# Mutating a nanobody against a DUF86 domain-containing protein

The starting design is a nanobody set against a helical surface of its target, a DUF86 domain-containing protein from Thermoproteaceae.

Target sequence: MGKIESLISLVKRNVETLDGLVKRHGARGIVEDYVLLNAALHLMQVAIQALIDAASRLAAEAGAEPPAKYSDIPRALAQLGVLEADEAALLRRTIGFRNVVVHGYGALDLGLVTEILDRGLYWDLLKLASRIYAGAVKRGIDP

Starting nanobody: QVQLVESGGGLVQPGRSLRLSCAASGYKLSLLDVAWYRQAPGKQRELVASILADGKTNYADSVKGRFTISRDNGKNTVYLQMNSLKPEDTAVYYCNVEYDEYWGQGTQVTVSS

Folding the sequences together gives this model.
């Protein structure tokens, strides 16, 4: 099993686990329970980090300039044709959300978290992960 | 290079059923958006059904209620169950990962008396 495949599998597992929590407790139930909130945030953080790592590895192995920072990755993947413009924009926003959770927890917008959980927006992580995995498979990367 | 192998086609009478299989080696179909397409002689290839990595399915209007797409992750295989087949379903059927330009041989389905 290649490194990109392992990372994408981790995205899927965390997203599906998060969905299970949302179905059981509802978005408001999660956000109002400190333990559930931290579990949901951790599941999202792990999925997002795995997604970024897979994206970074694909960009590097596909011959693009190694990204100097996370914010460069969405553009690199769009230039490679792995992501459409709207998907690259989504990944860019996803990296931003991850940075708030990791570096600025006190600035976390619980309204945004509630919206992500209530509308199932975390499934977008798996959509992006699938695109990255397909890009790797198509290019013979990470067999 | 992505290799998918289609199988399960054949000649059947109208109203009968077939199950098509799409198998892959070397990568996990459960992490991909996979779709079945078909192409009748003289026509453009058209989407029939898709199954996304998240498990959501989508169907062309012409096959809704008659065709079911599914995935068996243990066998790394995607299926298309085709019930109540009509002569209009006659085509070569292809499976593909969405966004891939490479196509296999497909499997012929012929619905005829």
């Amino acid at each position: 099993m290649g490194k990109i495949e392992s990372l994408i599998s981790l995205v899927k597992r965390n997203v599906e686990t998060l969905d299970g929590l949302v179905k059981r407790h509802g978005a408001r139930g999660i956000v109002e329970d400190y333990v559930l909130l931290n579990a949901a945030l951790h599941l999202m953080q792990v999925a997002i980090q795995a997604l970024i790592d897979a994206a970074s590895r694909l960009a590097a192995e596909a011959g693009a300039e190694p990204p100097a920072k996370y914010s460069d990755i969405p553009r690199a993947l769009a230039q490679l044709g792995v992501l459409e413009a709207d998907e690259a924009a989504l990944l860019r926003r996803t990296i931003g959300f991850r940075n708030v959770v990791v570096h600025g927890y006190g600035a976390l917008d619980l309204g945004l978290v509630t919206e992500i959980l209530d509308r199932g927006l975390y499934w977008d992580l798996l959509k992006l992960a699938s695109r990255i995995y397909a890009g790797a498979v198509k290019r013979g990367i990470d067999p | 290079q992505v290799q998918l192998v289609e199988s399960g086609g054949g000649l059947v009478q109208p109203g009968r059923s077939l199950r098509l299989s799409c198998a892959a080696s070397g990568y996990k179909l459960s992490l991909l958006d996979v779709a079945w397409y078909r192409q009748a002689p003289g026509k453009q290839r058209e989407l029939v059904a898709s199954i996304l990595a998240d498990g959501k399915t989508n169907y062309a209007d012409s096959v809704k209620g008659r065709f079911t797409i599914s995935r068996d992750n243990g066998k790394n295989t995607v299926y298309l169950q085709m019930n109540s087949l009509k002569p209009e379903d006659t085509a070569v059927y292809y499976c593909n990962v969405e966004y891939d330009e490479y196509w296999g041989q497909g499997t012929q389905v012929t619905v005829s008396s």

Numbering runs sequentially along each chain, without an antibody scheme. All structures and outcomes here come from computation, not from experiment.

The nanobody's CDR1 loop supplies most contacts, with Tyr27, Lys28, Ser30, Leu31 and Leu32 lying along the target's Glu5, Ile8, Lys12, Ser130, Tyr133, Ala134 and Val137. In CDR2, Ala53 and Asp54 meet the target's Leu126 and Trp123, while Tyr99 in CDR3 rests on the target's Arg131. Each step mutates the template, meaning the best design so far.

## Step 1: serine 30 to arginine

Problem: The binder's Ser30 makes a backbone hydrogen bond with the target's Lys12. What does arginine do here?

Solution: Predicted affinity is about the same, so the template stays. Arg30 keeps that bond and adds one to the target's Ser9, while the binder's Ala53 gains a backbone bond to Lys12. Exposed hydrogen bonds may add little because water competes for them.

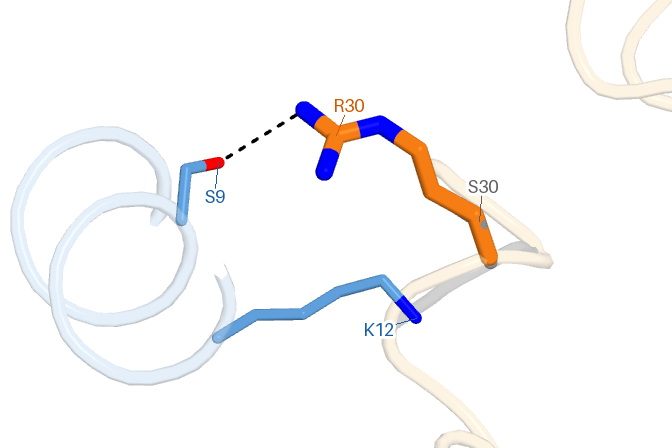
Serine 30 to arginine near the target's Ser9 and Lys12, with the old side chain gray, the new one orange and target residues blue. Only one of the repeated predictions is pictured each time, with dashes for its possible hydrogen bonds; some don't hold up in repeat predictions, and the text doesn't count them.

## Step 2: tyrosine 99 to arginine

Problem: Tyr99 leans on the target's Arg131. How does a positive side chain fare in its place?

Solution: Predicted affinity is higher, and Arg99 enters the template. It still touches Arg131, despite their like charges, and forms salt bridges with the target's Glu84 and Glu87. The binder's Asp33 also pairs with Arg131. These pairings may help, but so may simply removing the tyrosine.

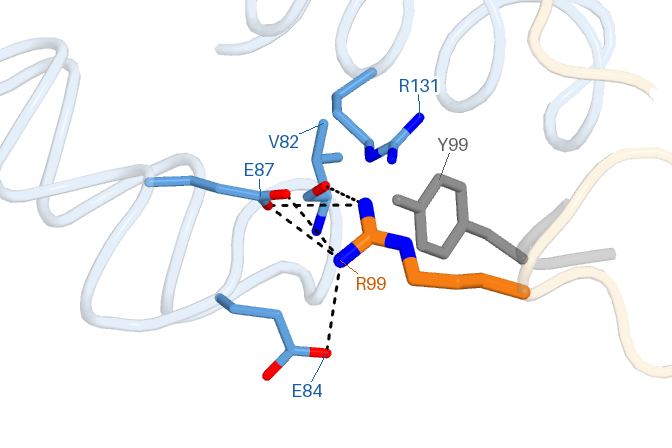
Tyrosine 99 to arginine, with the target's Glu84, Glu87 and Arg131.

## Step 3: alanine 53 to glycine

Problem: Ala53 touches the target's Leu126 and has a backbone hydrogen bond with its Lys12. Does a methyl group matter?

Solution: Predicted affinity is far lower, and alanine stays. Gly53 keeps the bond but loses Leu126. The methyl probably provides hydrophobic contact, and glycine may also loosen the loop.

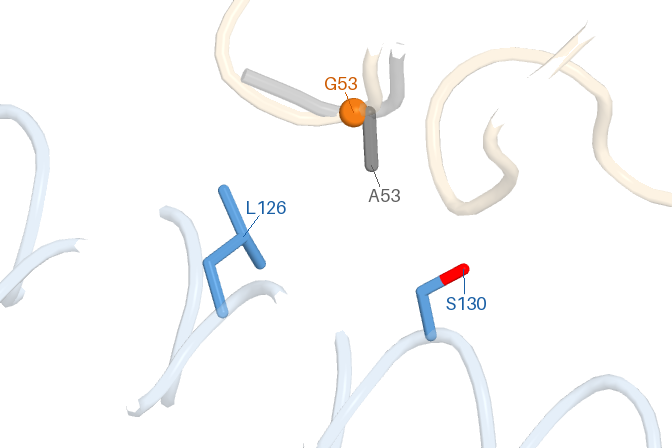
Alanine 53 to glycine, with the target's Leu126 and Ser130.

## Step 4: serine 30 to valine

Problem: Ser30 has its backbone bond with the target's Lys12. What follows from a branched, nonpolar replacement?

Solution: The template stands, with predicted affinity essentially unchanged. Val30 only grazes Lys12, which suggests the bond is dispensable.

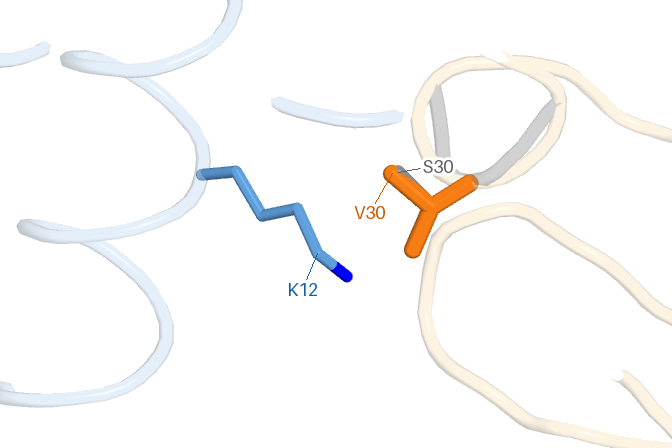
Serine 30 to valine beside the target's Lys12.

## Step 5: glycine 26 to arginine, tyrosine 27 to phenylalanine, leucine 32 to tyrosine

Problem: Gly26 has no steady contact, Tyr27 rests on the target's Val137, and Leu32 on its Tyr133 and Ala134. What do these CDR1 mutations do together?

Solution: They give much lower predicted affinity and are dropped. The model finds no reliable placement for the nanobody. Tyrosine may crowd the space leucine fills, but no single mutation can be blamed.

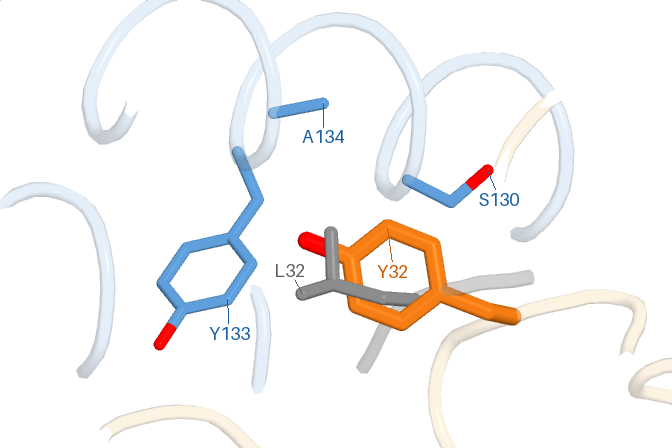
Leucine 32 to tyrosine, with the target's Ser130, Tyr133 and Ala134.

## Step 6: aspartate 33 to tryptophan

Problem: Asp33 forms a salt bridge with the target's Arg131. How does a large aromatic ring compare?

Solution: Predicted affinity is much lower, so aspartate remains. Trp33 finds no steady partner, although the binder's Tyr27 picks up the target's Tyr133. The cost could come from the lost charge pair or from bulk disturbing the loop.

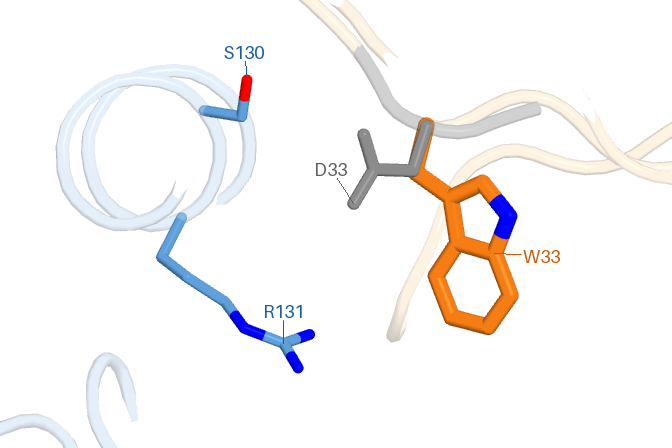
Aspartate 33 to tryptophan, with the target's Ser130 and Arg131.

## Step 7: lysine 28 to asparagine, aspartate 54 to asparagine, arginine 99 to glycine

Problem: Lys28 touches the target's Glu5 and makes a backbone bond with its Tyr133. Asp54 lies on the target's Trp123, and Arg99 reaches its Glu84, Glu87 and Arg131. What happens when these binder charges go?

Solution: Predicted affinity hardly moves, and the template is kept. Asn28 leaves Glu5 but keeps the backbone bond and packs against Tyr133. Asn54 stays on Trp123, and Gly99 merely brushes Arg131. The binder's Asp33 and Glu98 gain salt bridges with the target's Lys127, perhaps offsetting the losses.

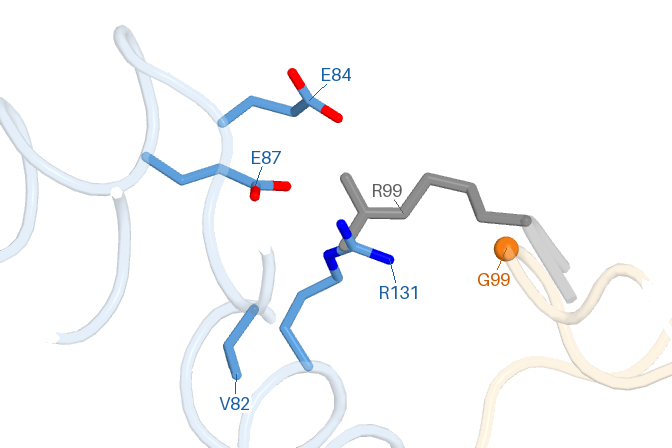
Arginine 99 to glycine, with the target's Glu84, Glu87 and Arg131.

## Step 8: arginine 99 to glycine

Problem: Arg99 pairs with the target's Glu84 and Glu87 and touches its Arg131. What does glycine do on its own?

Solution: Again predicted affinity is about level, and Arg99 stays. Gly99 only skims the target's Lys138, while the binder's Tyr27 gains the target's Tyr133. Since glycine matches arginine, the salt bridges seem unnecessary, and step 2 may owe more to removing tyrosine.

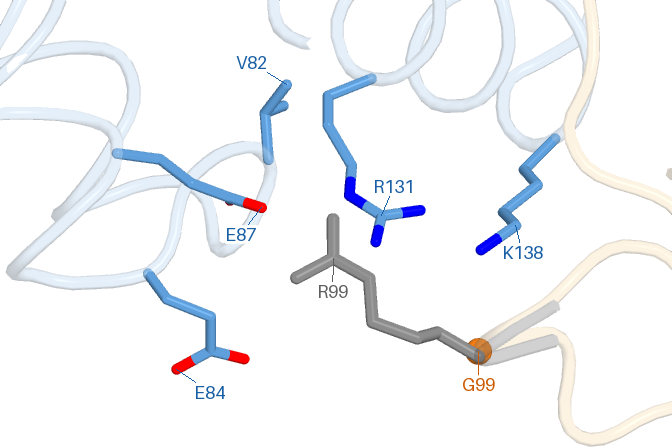
Arginine 99 to glycine, with the target's Glu84, Glu87, Arg131 and Lys138.

## Step 9: aspartate 54 to asparagine, lysine 56 to asparagine, glutamate 98 to glutamine

Problem: Asp54 touches the target's Trp123, while Lys56 and Glu98 have no steady contacts. How do neutral amides fare?

Solution: Predicted affinity is higher, and all three join the template. Asn54 keeps Trp123, Asn56 remains free, and Gln98 settles on the target's Ser130 and Ala134. The binder's Lys28, Leu32 and Asp100 gain the target's Tyr133, Ser130 and Lys138 respectively, the last through a salt bridge. Asp33 and Arg99 let go of Arg131, and Arg99 also loses Glu84. An amide may be easier than a charge to bury against the helix, though the credit belongs to the set.

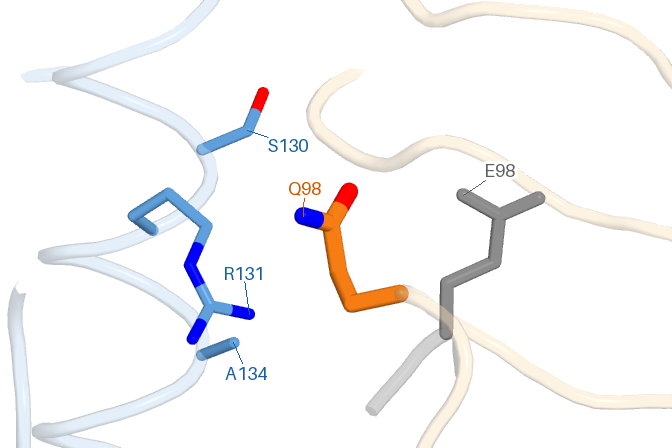
Glutamate 98 to glutamine, with the target's Ser130, Arg131 and Ala134.

## Step 10: alanine 53 to glycine

Problem: Ala53 still sits on the target's Leu126. How does glycine fare in the updated template?

Solution: Far lower predicted affinity rules it out again. Gly53 scarcely reaches the target's Lys12 and Leu126, and the binder's Leu32 loses the target's Ser130. The repeat supports a role for the methyl group.

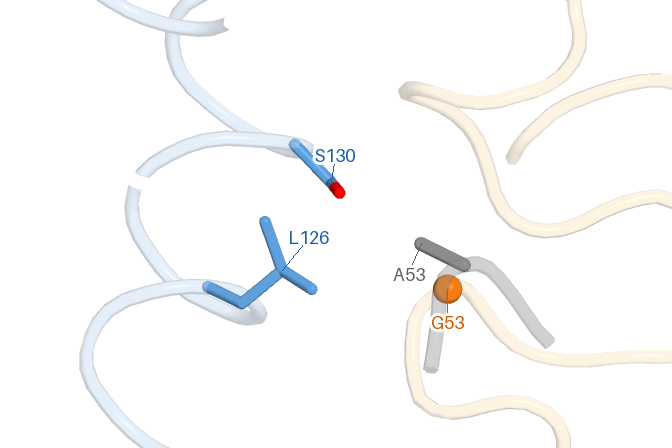
Alanine 53 to glycine, with the target's Leu126 and Ser130.

## Step 11: tyrosine 27 to glutamate, asparagine 54 to arginine, glutamate 101 to serine

Problem: Tyr27 lies on the target's Val137, Asn54 on its Trp123, and Glu101 pairs with its Lys138. What does rearranging the charges do?

Solution: The template is retained, as predicted affinity is much lower. No trustworthy binding geometry emerges. Glutamate is probably a poor partner for nonpolar Val137, but the other mutations may contribute.

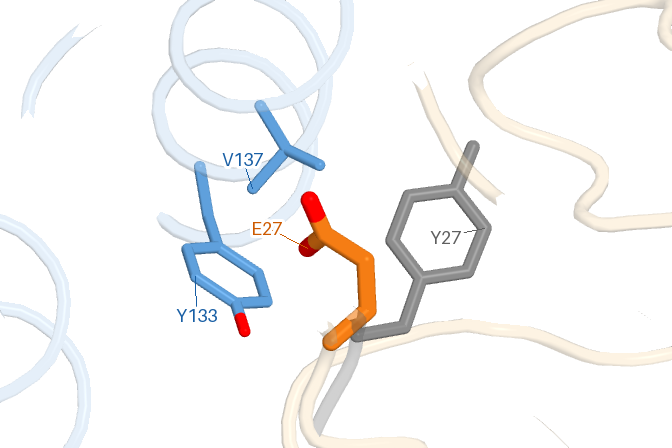
Tyrosine 27 to glutamate, overlaid on the earlier design's pose, with the target's Tyr133 and Val137.

## Step 12: leucine 31 to valine

Problem: Leu31 nestles among the target's Ile8, Lys12 and Tyr133, with a backbone bond to its Ser130. What does a shorter hydrophobic residue do?

Solution: Predicted affinity is far lower, and leucine stays. Val31 loses Lys12 but keeps the other partners, and the binder's Lys28 gains a hydrogen bond to the target's Ser9. Valine likely lacks the reach to fill this space.

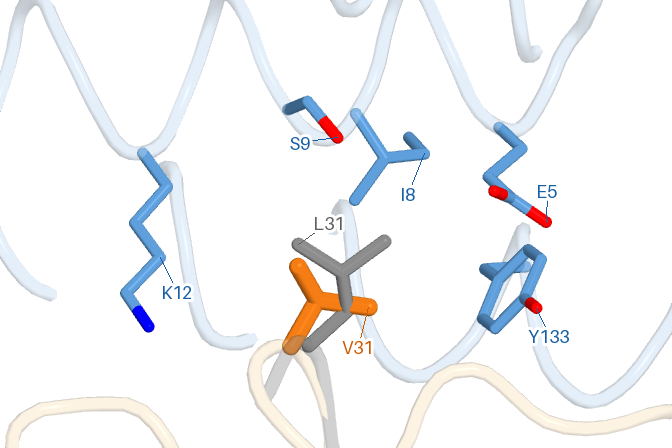
Leucine 31 to valine, with the target's Ile8, Lys12 and Tyr133.

## Step 13: tyrosine 27 to arginine, leucine 31 to threonine, tyrosine 102 to methionine

Problem: Tyr27 touches the target's Val137, Leu31 meets its Ile8, Lys12, Ser130 and Tyr133, and Tyr102 has no steady contact. How does this combination fare?

Solution: It is set aside with much lower predicted affinity, and its placement is uncertain. Polar replacements at 27 and 31 plausibly weaken hydrophobic packing, though their effects are not separated.

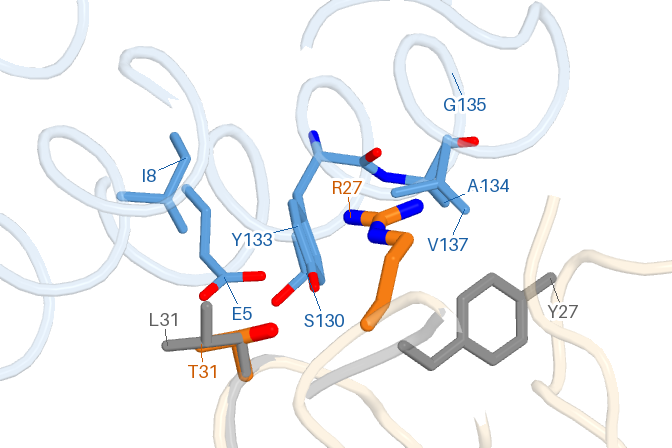
Leucine 31 to threonine and tyrosine 27 to arginine, overlaid on the earlier design's pose, with the target's Ile8, Tyr133 and Val137.

## Step 14: lysine 28 to tyrosine

Problem: Lys28 lies against the target's Glu5 and Tyr133, with a backbone bond to the latter. What does a ring do here?

Solution: Lysine is kept, because predicted affinity is far lower with tyrosine. The complex cannot be modelled with confidence. Asparagine was tolerated within step 7's combination, so the ring's bulk seems a likelier cause than the lost charge.

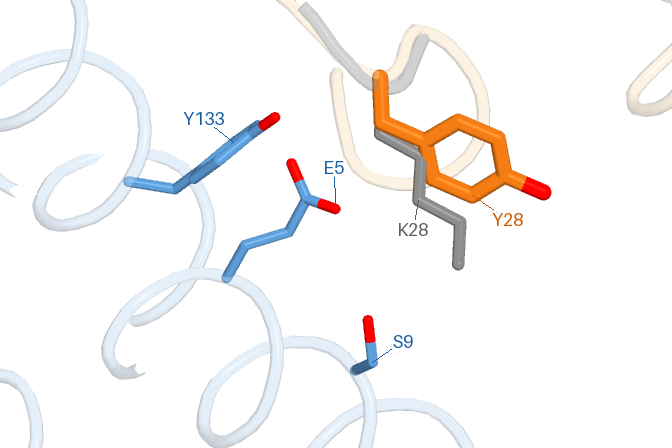
Lysine 28 to tyrosine, overlaid on the earlier design's pose, with the target's Glu5, Ser9 and Tyr133.

## Step 15: serine 30 to glutamate

Problem: Ser30 still has its backbone bond with the target's Lys12. What does a negative side chain do?

Solution: Predicted affinity is higher, and Glu30 is carried forward. It keeps the backbone bond but forms no salt bridge. The binder's Gln1 and Val2 now meet the target's Lys138, through a backbone hydrogen bond and packing respectively, while Lys28 stops packing on Tyr133. Attraction to Lys12 is possible, but arginine here cost little, and the local contacts do not explain the gain.

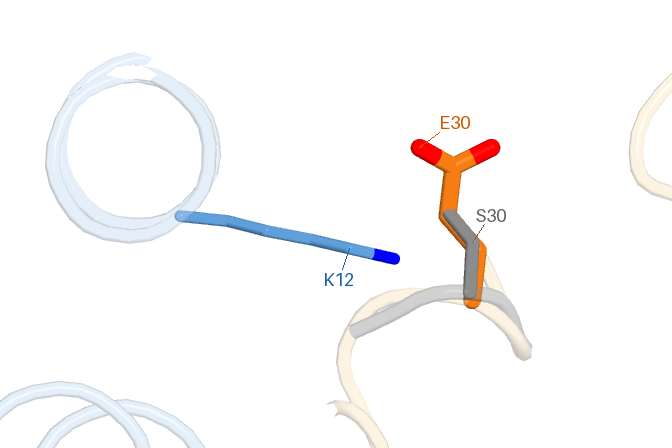
Serine 30 to glutamate beside the target's Lys12.

## Step 16: tyrosine 27 to valine

Problem: Tyr27 now covers the target's Tyr133 and Val137. How does a small hydrophobic residue compare?

Solution: Predicted affinity is much lower, so tyrosine remains. Val27 touches the same partners, but the binder's Gln1 and Val2 lose the target's Lys138, and Gln98 loses its Ser130. Arg99 gains contacts with the target's Glu87 and Arg131. The broad ring may cover more surface and brace the nanobody's N-terminus.

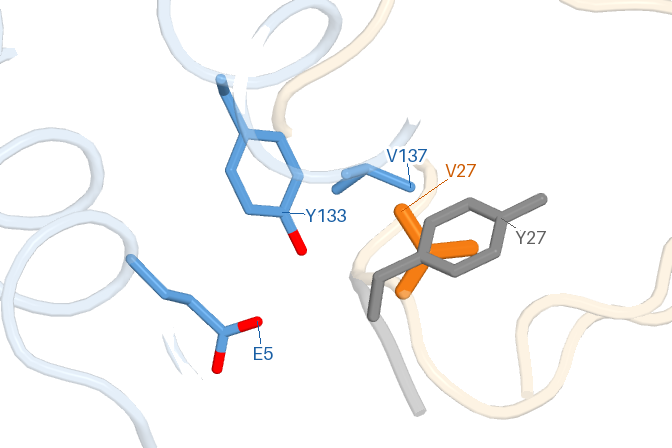
Tyrosine 27 to valine, with the target's Glu5, Tyr133 and Val137.

## Step 17: tyrosine 27 to leucine, leucine 32 to phenylalanine, aspartate 100 to histidine

Problem: Tyr27 rests on the target's Tyr133 and Val137, Leu32 on its Tyr133 and Ala134, and Asp100 pairs with its Lys138. What do these replacements do together?

Solution: With far lower predicted affinity and no dependable pose, they are discarded. A lost ring at 27, crowding at 32 and a broken salt bridge are all possible causes.

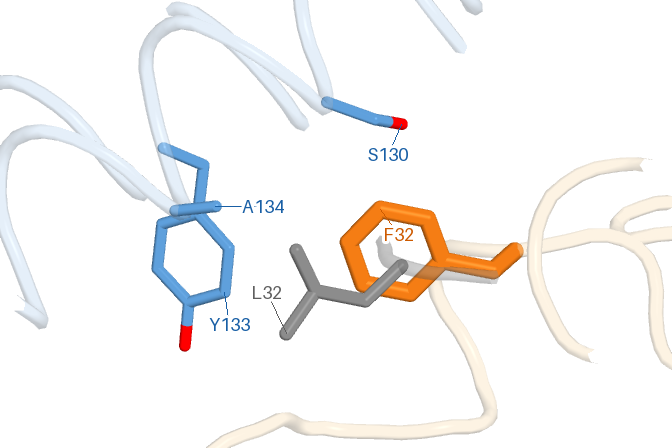
Leucine 32 to phenylalanine, with the target's Ser130, Tyr133 and Ala134.

## The final design and what the target wants

The best design is the template from step 15, carrying Glu30, Asn54, Asn56, Gln98 and Arg99. Its predicted affinity is much higher than the starting design's, and its interface is modelled with confidence.

Final nanobody: QVQLVESGGGLVQPGRSLRLSCAASGYKLELLDVAWYRQAPGKQRELVASILANGNTNYADSVKGRFTISRDNGKNTVYLQMNSLKPEDTAVYYCNVQRDEYWGQGTQVTVSS

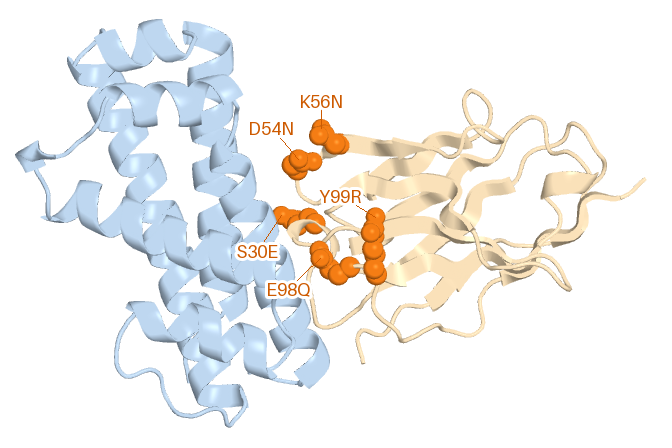
The final complex, with the target pale blue, the binder pale orange and side chains that differ from the start as orange spheres.

The predictions favor a closely fitted CDR1 around the target's Tyr133, with tyrosine at binder position 27 against Val137 and leucine at 31 against Ile8 and Lys12. In CDR2 they favor alanine at 53 against the target's Leu126. Shrinking any of these alone sharply lowers predicted affinity. Leu32 also looks worth keeping, although its aromatic replacements appear only in combinations.

Around this core, the predictions favor glutamate at binder position 30 and, as a set, neutral amides at 54, 56 and 98, with Gln98 on the target's Ser130 and Ala134 and Asp100 paired with its Lys138. Arginine and glycine serve about equally at 99. The changes to avoid are smaller side chains in the core and bulky rings at 28 or 33.